The target was a pentapeptide repeat-containing protein from Entotheonella.

Target sequence: MADDGTRDWAGAHLEGADLRGRDLSGAQLQYANFRGADLRGANFAGADARGAVFDGADCRAANFSLALLHGAGFRRTRLQHTCFEQAWLLSAHLEHAEVAEAIFTSANLEWAWVEGVNFDRAEVWCAVFLNARGLSGPAREKLEANGGLTGVRAMILGRELYERADESTDES

Starting minibinder sequence: VTKEEVAEMKAEMLAAQFELLEVYLSMDKSDPEDKKRFADVKARVKFLRKELREAVIQYYREQAEKENQ

Predicted complex (target, then binder):
Amino acid sequence: MADDGTRDWAGAHLEGADLRGRDLSGAQLQYANFRGADLRGANFAGADARGAVFDGADCRAANFSLALLHGAGFRRTRLQHTCFEQAWLLSAHLEHAEVAEAIFTSANLEWAWVEGVNFDRAEVWCAVFLNARGLSGPAREKLEANGGLTGVRAMILGRELYERADESTDES
Amino acid sequence: VTKEEVAEMKAEMLAAQFELLEVYLSMDKSDPEDKKRFADVKARVKFLRKELREAVIQYYREQAEKENQ
């Protein structure tokens, strides 16, 4: 746990912690353990939280906009009113998360596990669900009706724009 | 970085994403000029997304520093 005001909490053991309203924007949180933490209103905007575990946490009204969340765990997490706008949730685990009123606008959930998630009251416009797992045919159709992307548009706004920022595979 | 600047950058990036979709859906995939236009817009979306993420991080870091004074 970092006490010096830095935002490098990679690998931190924060299980059950009270971090309500904490500003972790831009923080290094790779593989941090937030299991069961109280994260209501916490700010993770732009954070690098690849592999972090939020399973069972209370993330209501938290902000993950533009966060890197590849492989992150959100199993059974309270995500009501949580913002994931433009977040990269590739291969993230959201099984049984509660996402009413969450904002996934333009988020990338390619290969994410979404079994047991009800997106009916989430904002999914331009969210990418290409190869998302645990998504029934009827749920997929409903997502598409609400602007979620699973076909060629998902490939364009997800895979074509996908960048592994720390590996330099883009020839830019 | 102001909140207004971040909002303008977000709007610009989203508009570029829509342009990318429209170019792809309307292009002749065998026309070299259309392929180049698609590639140019794609590069611009990638650039704007990177800039937006950096600006959002900077905005919140500045907010947190003000609150920690």

All structures and binding effects described here were computed, not measured.

## Mutant 1

Phe38Glu, in the binder's second helix, lowered computed binding. Phe38 had packed against target Ile156, whereas glutamate lost that contact and lay near target Glu160. Both the missing ring and repulsion between the acids probably contributed. The starting design remained the template.

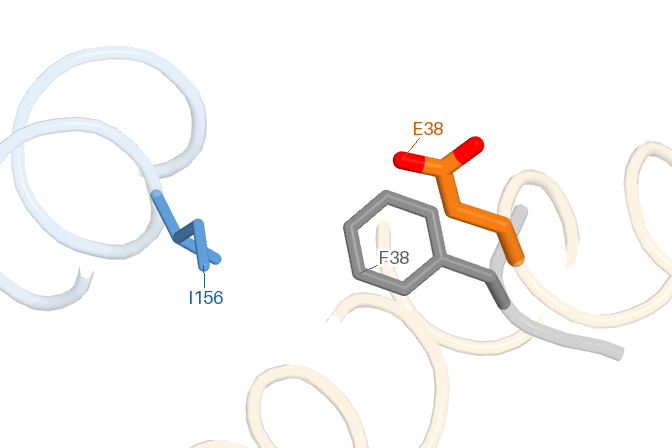
Phe38Glu beside target Ile156, with the old side chain in gray, the new one in orange and the target in blue. These views use one predicted model apiece and draw its polar contacts as dashes; the description keeps to bonds found in a majority of the models.

## Mutant 2

With Gln17Ile and Arg53Trp, computed binding fell sharply. In the template, first-helix Gln17 touched target Leu157, while second-helix Arg53 hydrogen-bonded to the backbone of target Gly46 and Leu66. Tryptophan seemed unlikely to reproduce those bonds, but the mutant could not be placed reliably, and neither substitution was tested alone.

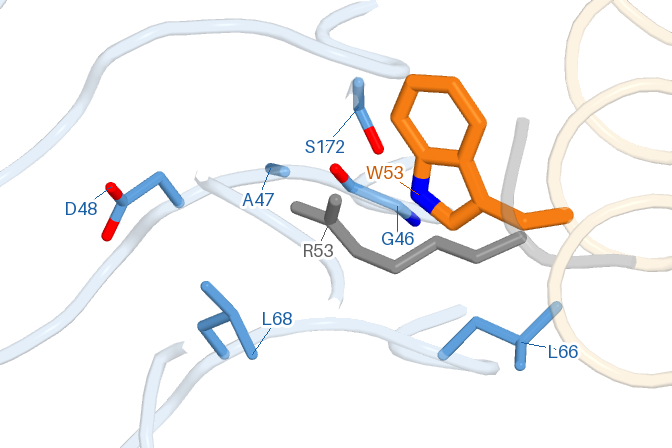
Arg53Trp with target Gly46, Asp48, Leu66 and Leu68.

## Mutant 3

Combining Phe18Ala, Lys50His and Ile57Val sent computed binding far down. Binder Phe18 had rested on target Trp125 and Cys126, and binder Ile57 on target Gly26 and Gly46; Lys50 had no stable partner. Shortening the hydrophobic side chains may have removed useful packing, although the mutant's binding geometry was uncertain.

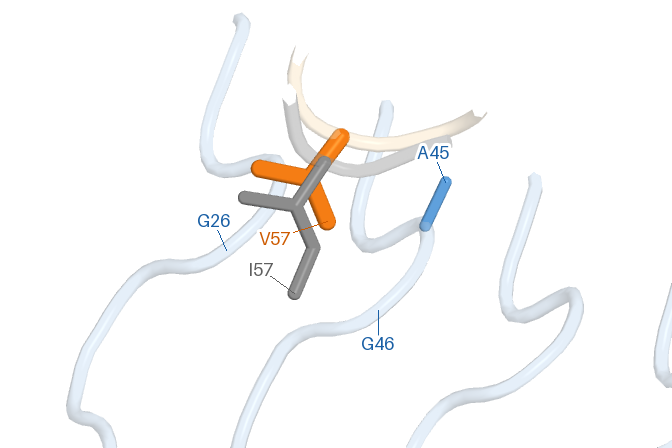
Ile57Val with target Gly26, Ala45 and Gly46.

## Mutant 4

Computed binding went down with Tyr60Thr. Late in the second helix, the tyrosine had covered target Asn43 and Ala45, whereas threonine touched target Ser25 instead. The small side chain apparently could not replace the ring's broad surface, and a new hydrogen bond between binder Gln17 and target Gln86 did not compensate.

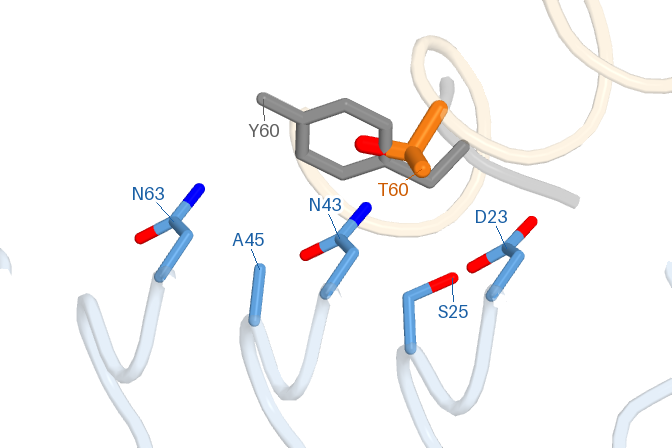
Tyr60Thr with target Ser25, Asn43 and Ala45.

## Mutant 5

Leu25Lys with Arg49Glu produced a large drop in computed binding. Binder Leu25 had only grazed target Arg153, while binder Arg49 lay against target Trp88. Lysine might have been repelled by the target arginine, and glutamate might have covered the tryptophan poorly, but no dependable complex emerged to support either explanation.

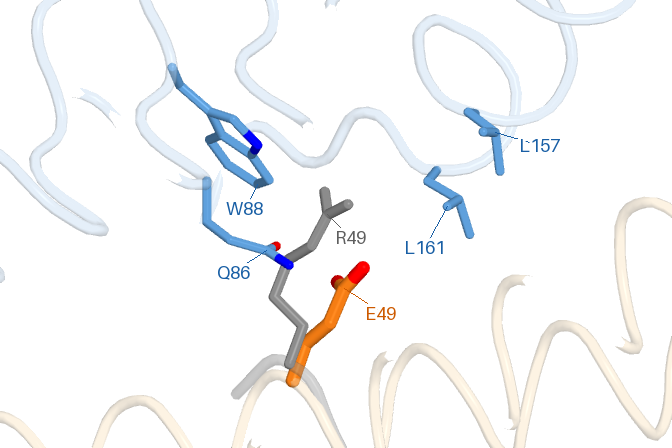
Arg49Glu, overlaid on the template's pose, with target Gln86, Trp88, Leu157 and Leu161.

## Mutant 6

Leu14Tyr raised computed binding. The leucine, in the first helix, had scarcely reached target Gln86 and Ser106. Tyrosine packed against both and hydrogen-bonded to them and to target Glu85, suggesting that a longer, hydroxyl-tipped side chain suited this polar patch. This mutant became the template.

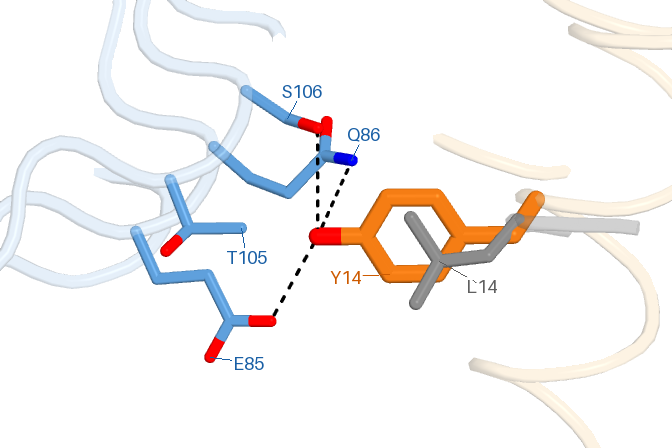
Leu14Tyr with target Glu85, Gln86, Thr105 and Ser106.

## Mutant 7

Together, Leu21Met, Tyr24Phe and Arg53Asn greatly reduced computed binding. Binder Leu21 had contacted target Arg153, Ile156 and Leu157, and binder Tyr24 had contacted target Val152 and Ile156. Asparagine was probably too short to keep Arg53's bonds to the target backbone. With no trustworthy model of the complex, however, disturbed first-helix packing was also possible.

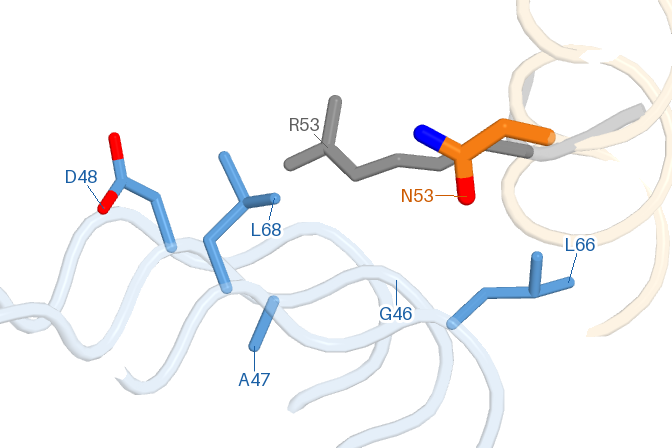
Arg53Asn, overlaid on the template's pose, with target Gly46, Leu66 and Leu68.

## Mutant 8

Computed binding dropped steeply with Lys46Tyr and Arg61Asp. Binder Lys46 had leaned on target Leu161 near target Arg164, and binder Arg61 had sat near target Arg7. Removing these like-charge pairings might have been expected to help, so the template's contacts did not readily explain the loss. The mutant's placement was unresolved.

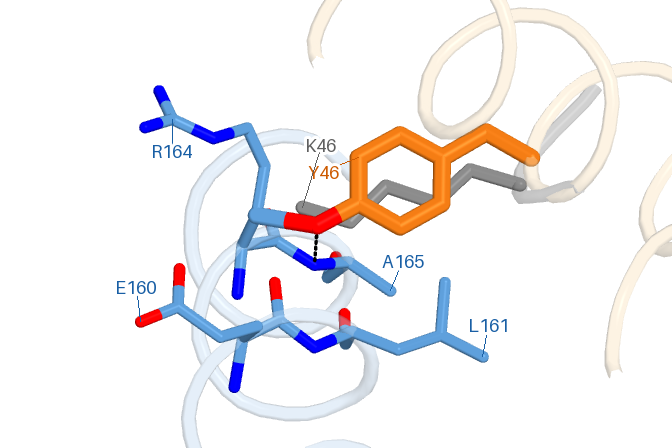
Lys46Tyr with target Glu160, Leu161 and Arg164.

## Mutant 9

Leu20Ile and Tyr24Arg left computed binding essentially unchanged. Isoleucine only brushed target Ile156 and Leu161, where leucine had packed. Arginine kept the contact with target Ile156 and formed a salt bridge to target Glu160, while binder Phe38 and Lys42 lost packing in that area. Gains and losses may have cancelled, and the template was kept.

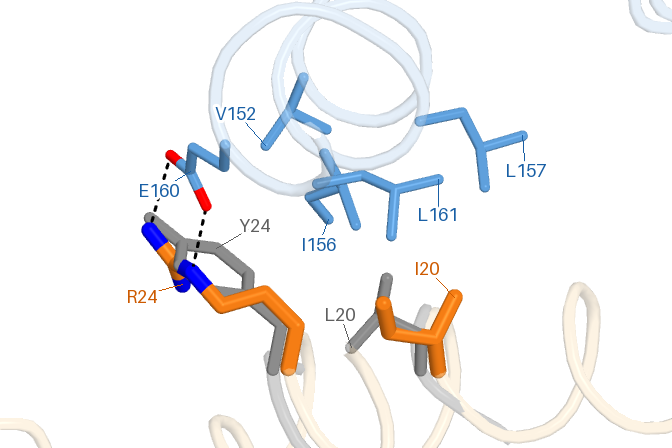
Tyr24Arg and Leu20Ile with target Val152, Ile156, Glu160 and Leu161.

## Mutant 10

Pairing Tyr24Val with Ile57Ser drove computed binding far lower. Both side chains became smaller, plausibly withdrawing cover from target Val152 and Ile156 at one site and target Gly26 and Gly46 at the other. The mutant had no well-defined position on the target, and the two effects could not be separated.

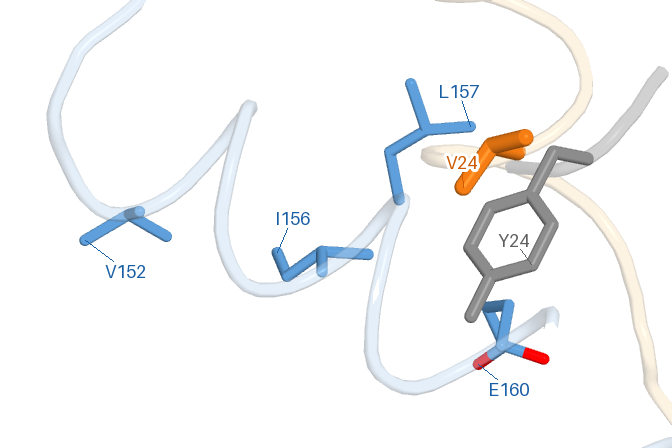
Tyr24Val with target Val152, Ile156, Leu157 and Glu160.

## Mutant 11

After Lys10Arg and Phe38Asn, computed binding declined. Arginine preserved the salt bridge to target Glu85 and added a hydrogen bond to target Gln86, but asparagine lost the ring's contacts with target Ile156 and Glu160. Given the Phe38Glu result, removing the aromatic side chain was the likelier cause.

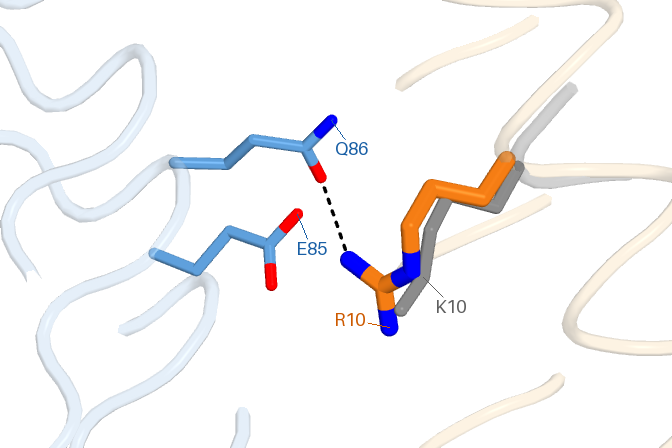
Lys10Arg with target Glu85 and Gln86.

## Mutant 12

Gln17Val and Arg53Pro cut computed binding severely. Binder Gln17 had made only glancing contacts in this template, whereas Arg53 hydrogen-bonded to the target backbone. Proline cannot donate such bonds and tends to break helices, making it the more plausible cause, although no reliable binding mode was obtained.

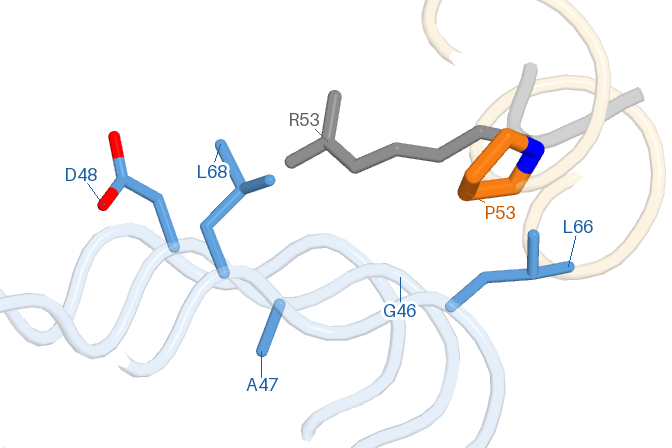
Arg53Pro, overlaid on the template's pose, with target Gly46, Leu66 and Leu68.

## Mutant 13

With Met13Leu, Phe38Tyr and Arg49Trp, computed binding went up. Tryptophan retained the arginine's contacts with target Leu66 and Trp88 and its hydrogen bond to the backbone of target Gln86, and added packing against target Leu68 and Gln86. Leucine, like methionine, rested on target Gln86, while tyrosine only skimmed target Ile156 and Glu160. The indole's broad surface and hydrogen-bond donor offered a plausible explanation, but its contribution was not isolated. All three substitutions entered the template.

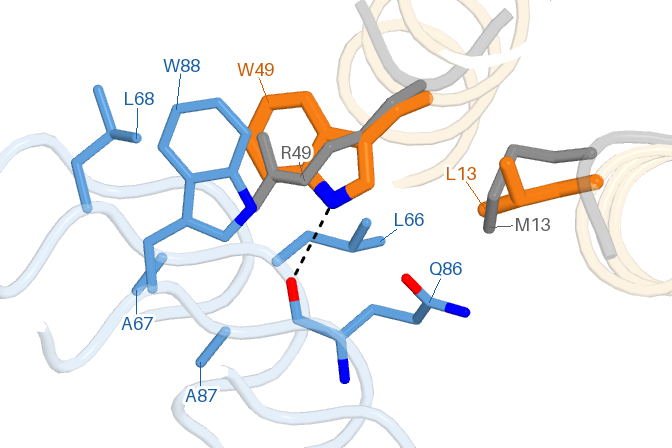
Arg49Trp and Met13Leu with target Leu66, Leu68, Gln86 and Trp88.

## Mutant 14

Tyr14Leu plus Tyr60Glu brought computed binding down sharply. The reversion to leucine removed a hydrogen bond to target Glu85 and packing against target Thr105 and Ser106. Glutamate hydrogen-bonded to target Asn43 but gave up target Ser25, Ala45 and Asn63. The earlier single substitutions at these positions suggested that both tyrosines mattered.

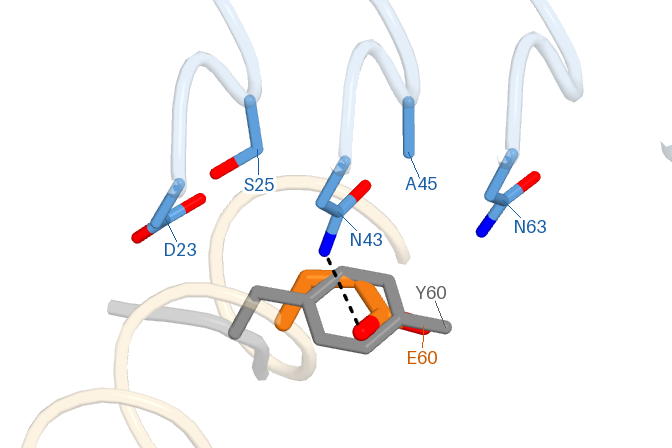
Tyr60Glu with target Ser25, Asn43, Ala45 and Asn63.

## Mutant 15

Arg61Tyr made little difference to computed binding. The arginine had packed against target Arg7 despite their like charges and hydrogen-bonded to the backbone of target Ser25; tyrosine hardly reached target Arg7. Relief of repulsion may have offset the lost contacts. The substitution was not retained.

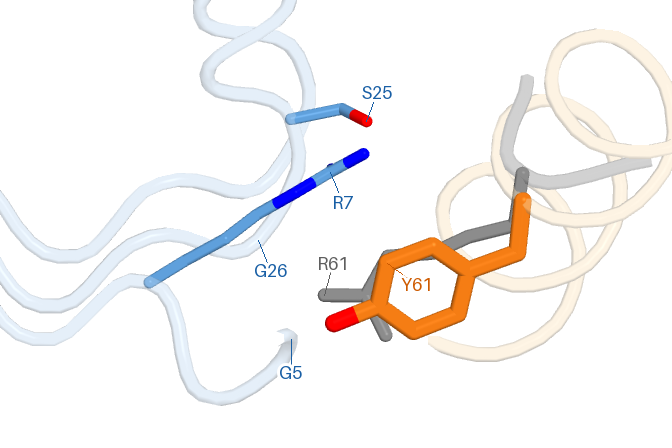
Arg61Tyr with target Gly5, Arg7, Ser25 and Gly26.

## Mutant 16

Glu22Asp and Lys50Arg increased computed binding. Both substitutions conserved charge, and neither position engaged the target consistently before or after, so the contacts did not explain the gain. Both were carried forward.

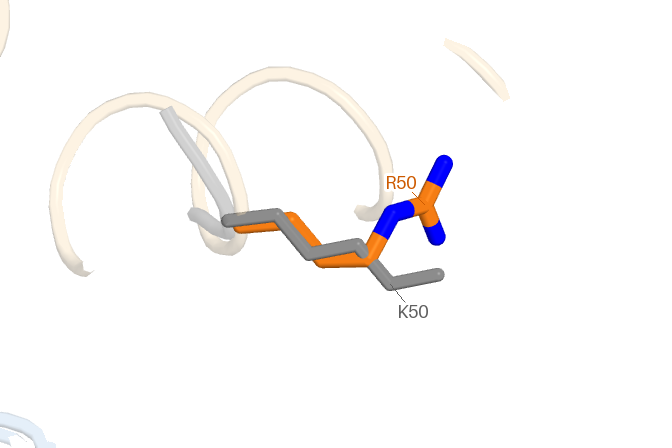
Lys50Arg, with no target residue near enough to be drawn.

## Final design

Mutant 16 was the best design overall, with computed binding far above that of the start. It carried Met13Leu, Leu14Tyr, Glu22Asp, Phe38Tyr, Arg49Trp and Lys50Arg.

Final sequence: VTKEEVAEMKAELYAAQFELLDVYLSMDKSDPEDKKRYADVKARVKFLWRELREAVIQYYREQAEKENQ

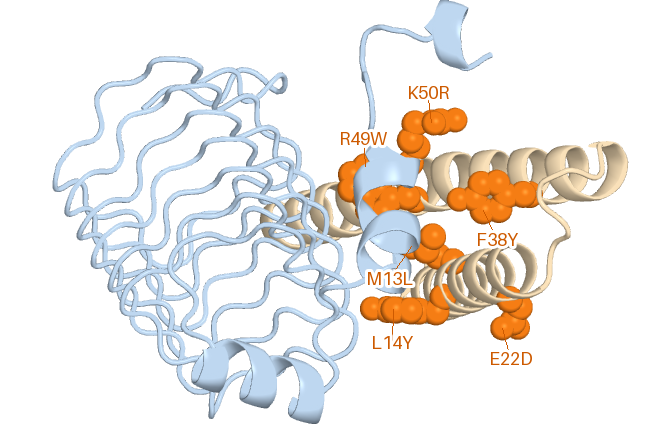
The final complex, with the target in pale blue, the binder in pale orange and the side chains that differ from the start as orange spheres.

The predictions favored aromatic side chains able to both pack and hydrogen-bond. Single substitutions supported binder Tyr14, at the target's Glu85, Gln86 and Ser106 patch, and binder Tyr60, over target Asn43 and Ala45. Binder Trp49, against target Leu66, Leu68 and Trp88, was favored as part of a combination.

Binder Leu20, Leu21 and Tyr24 covered the hydrophobic helical surface around target Ile156, and an aromatic residue was preferred nearby at binder position 38. Binder Lys10 and Lys42 supplied salt bridges to target Glu85 and Glu160, respectively. Binder Phe18 and Ile57 provided further hydrophobic packing, and Arg53 provided a long donor that reached the target backbone.

The predictions disfavored smaller polar or acidic residues at binder positions 38 and 60. They also went strongly against every mutant that replaced binder Arg53, shortened Phe18 or Ile57, or put an acid at position 49 or 61, although each of those substitutions was tested only alongside others.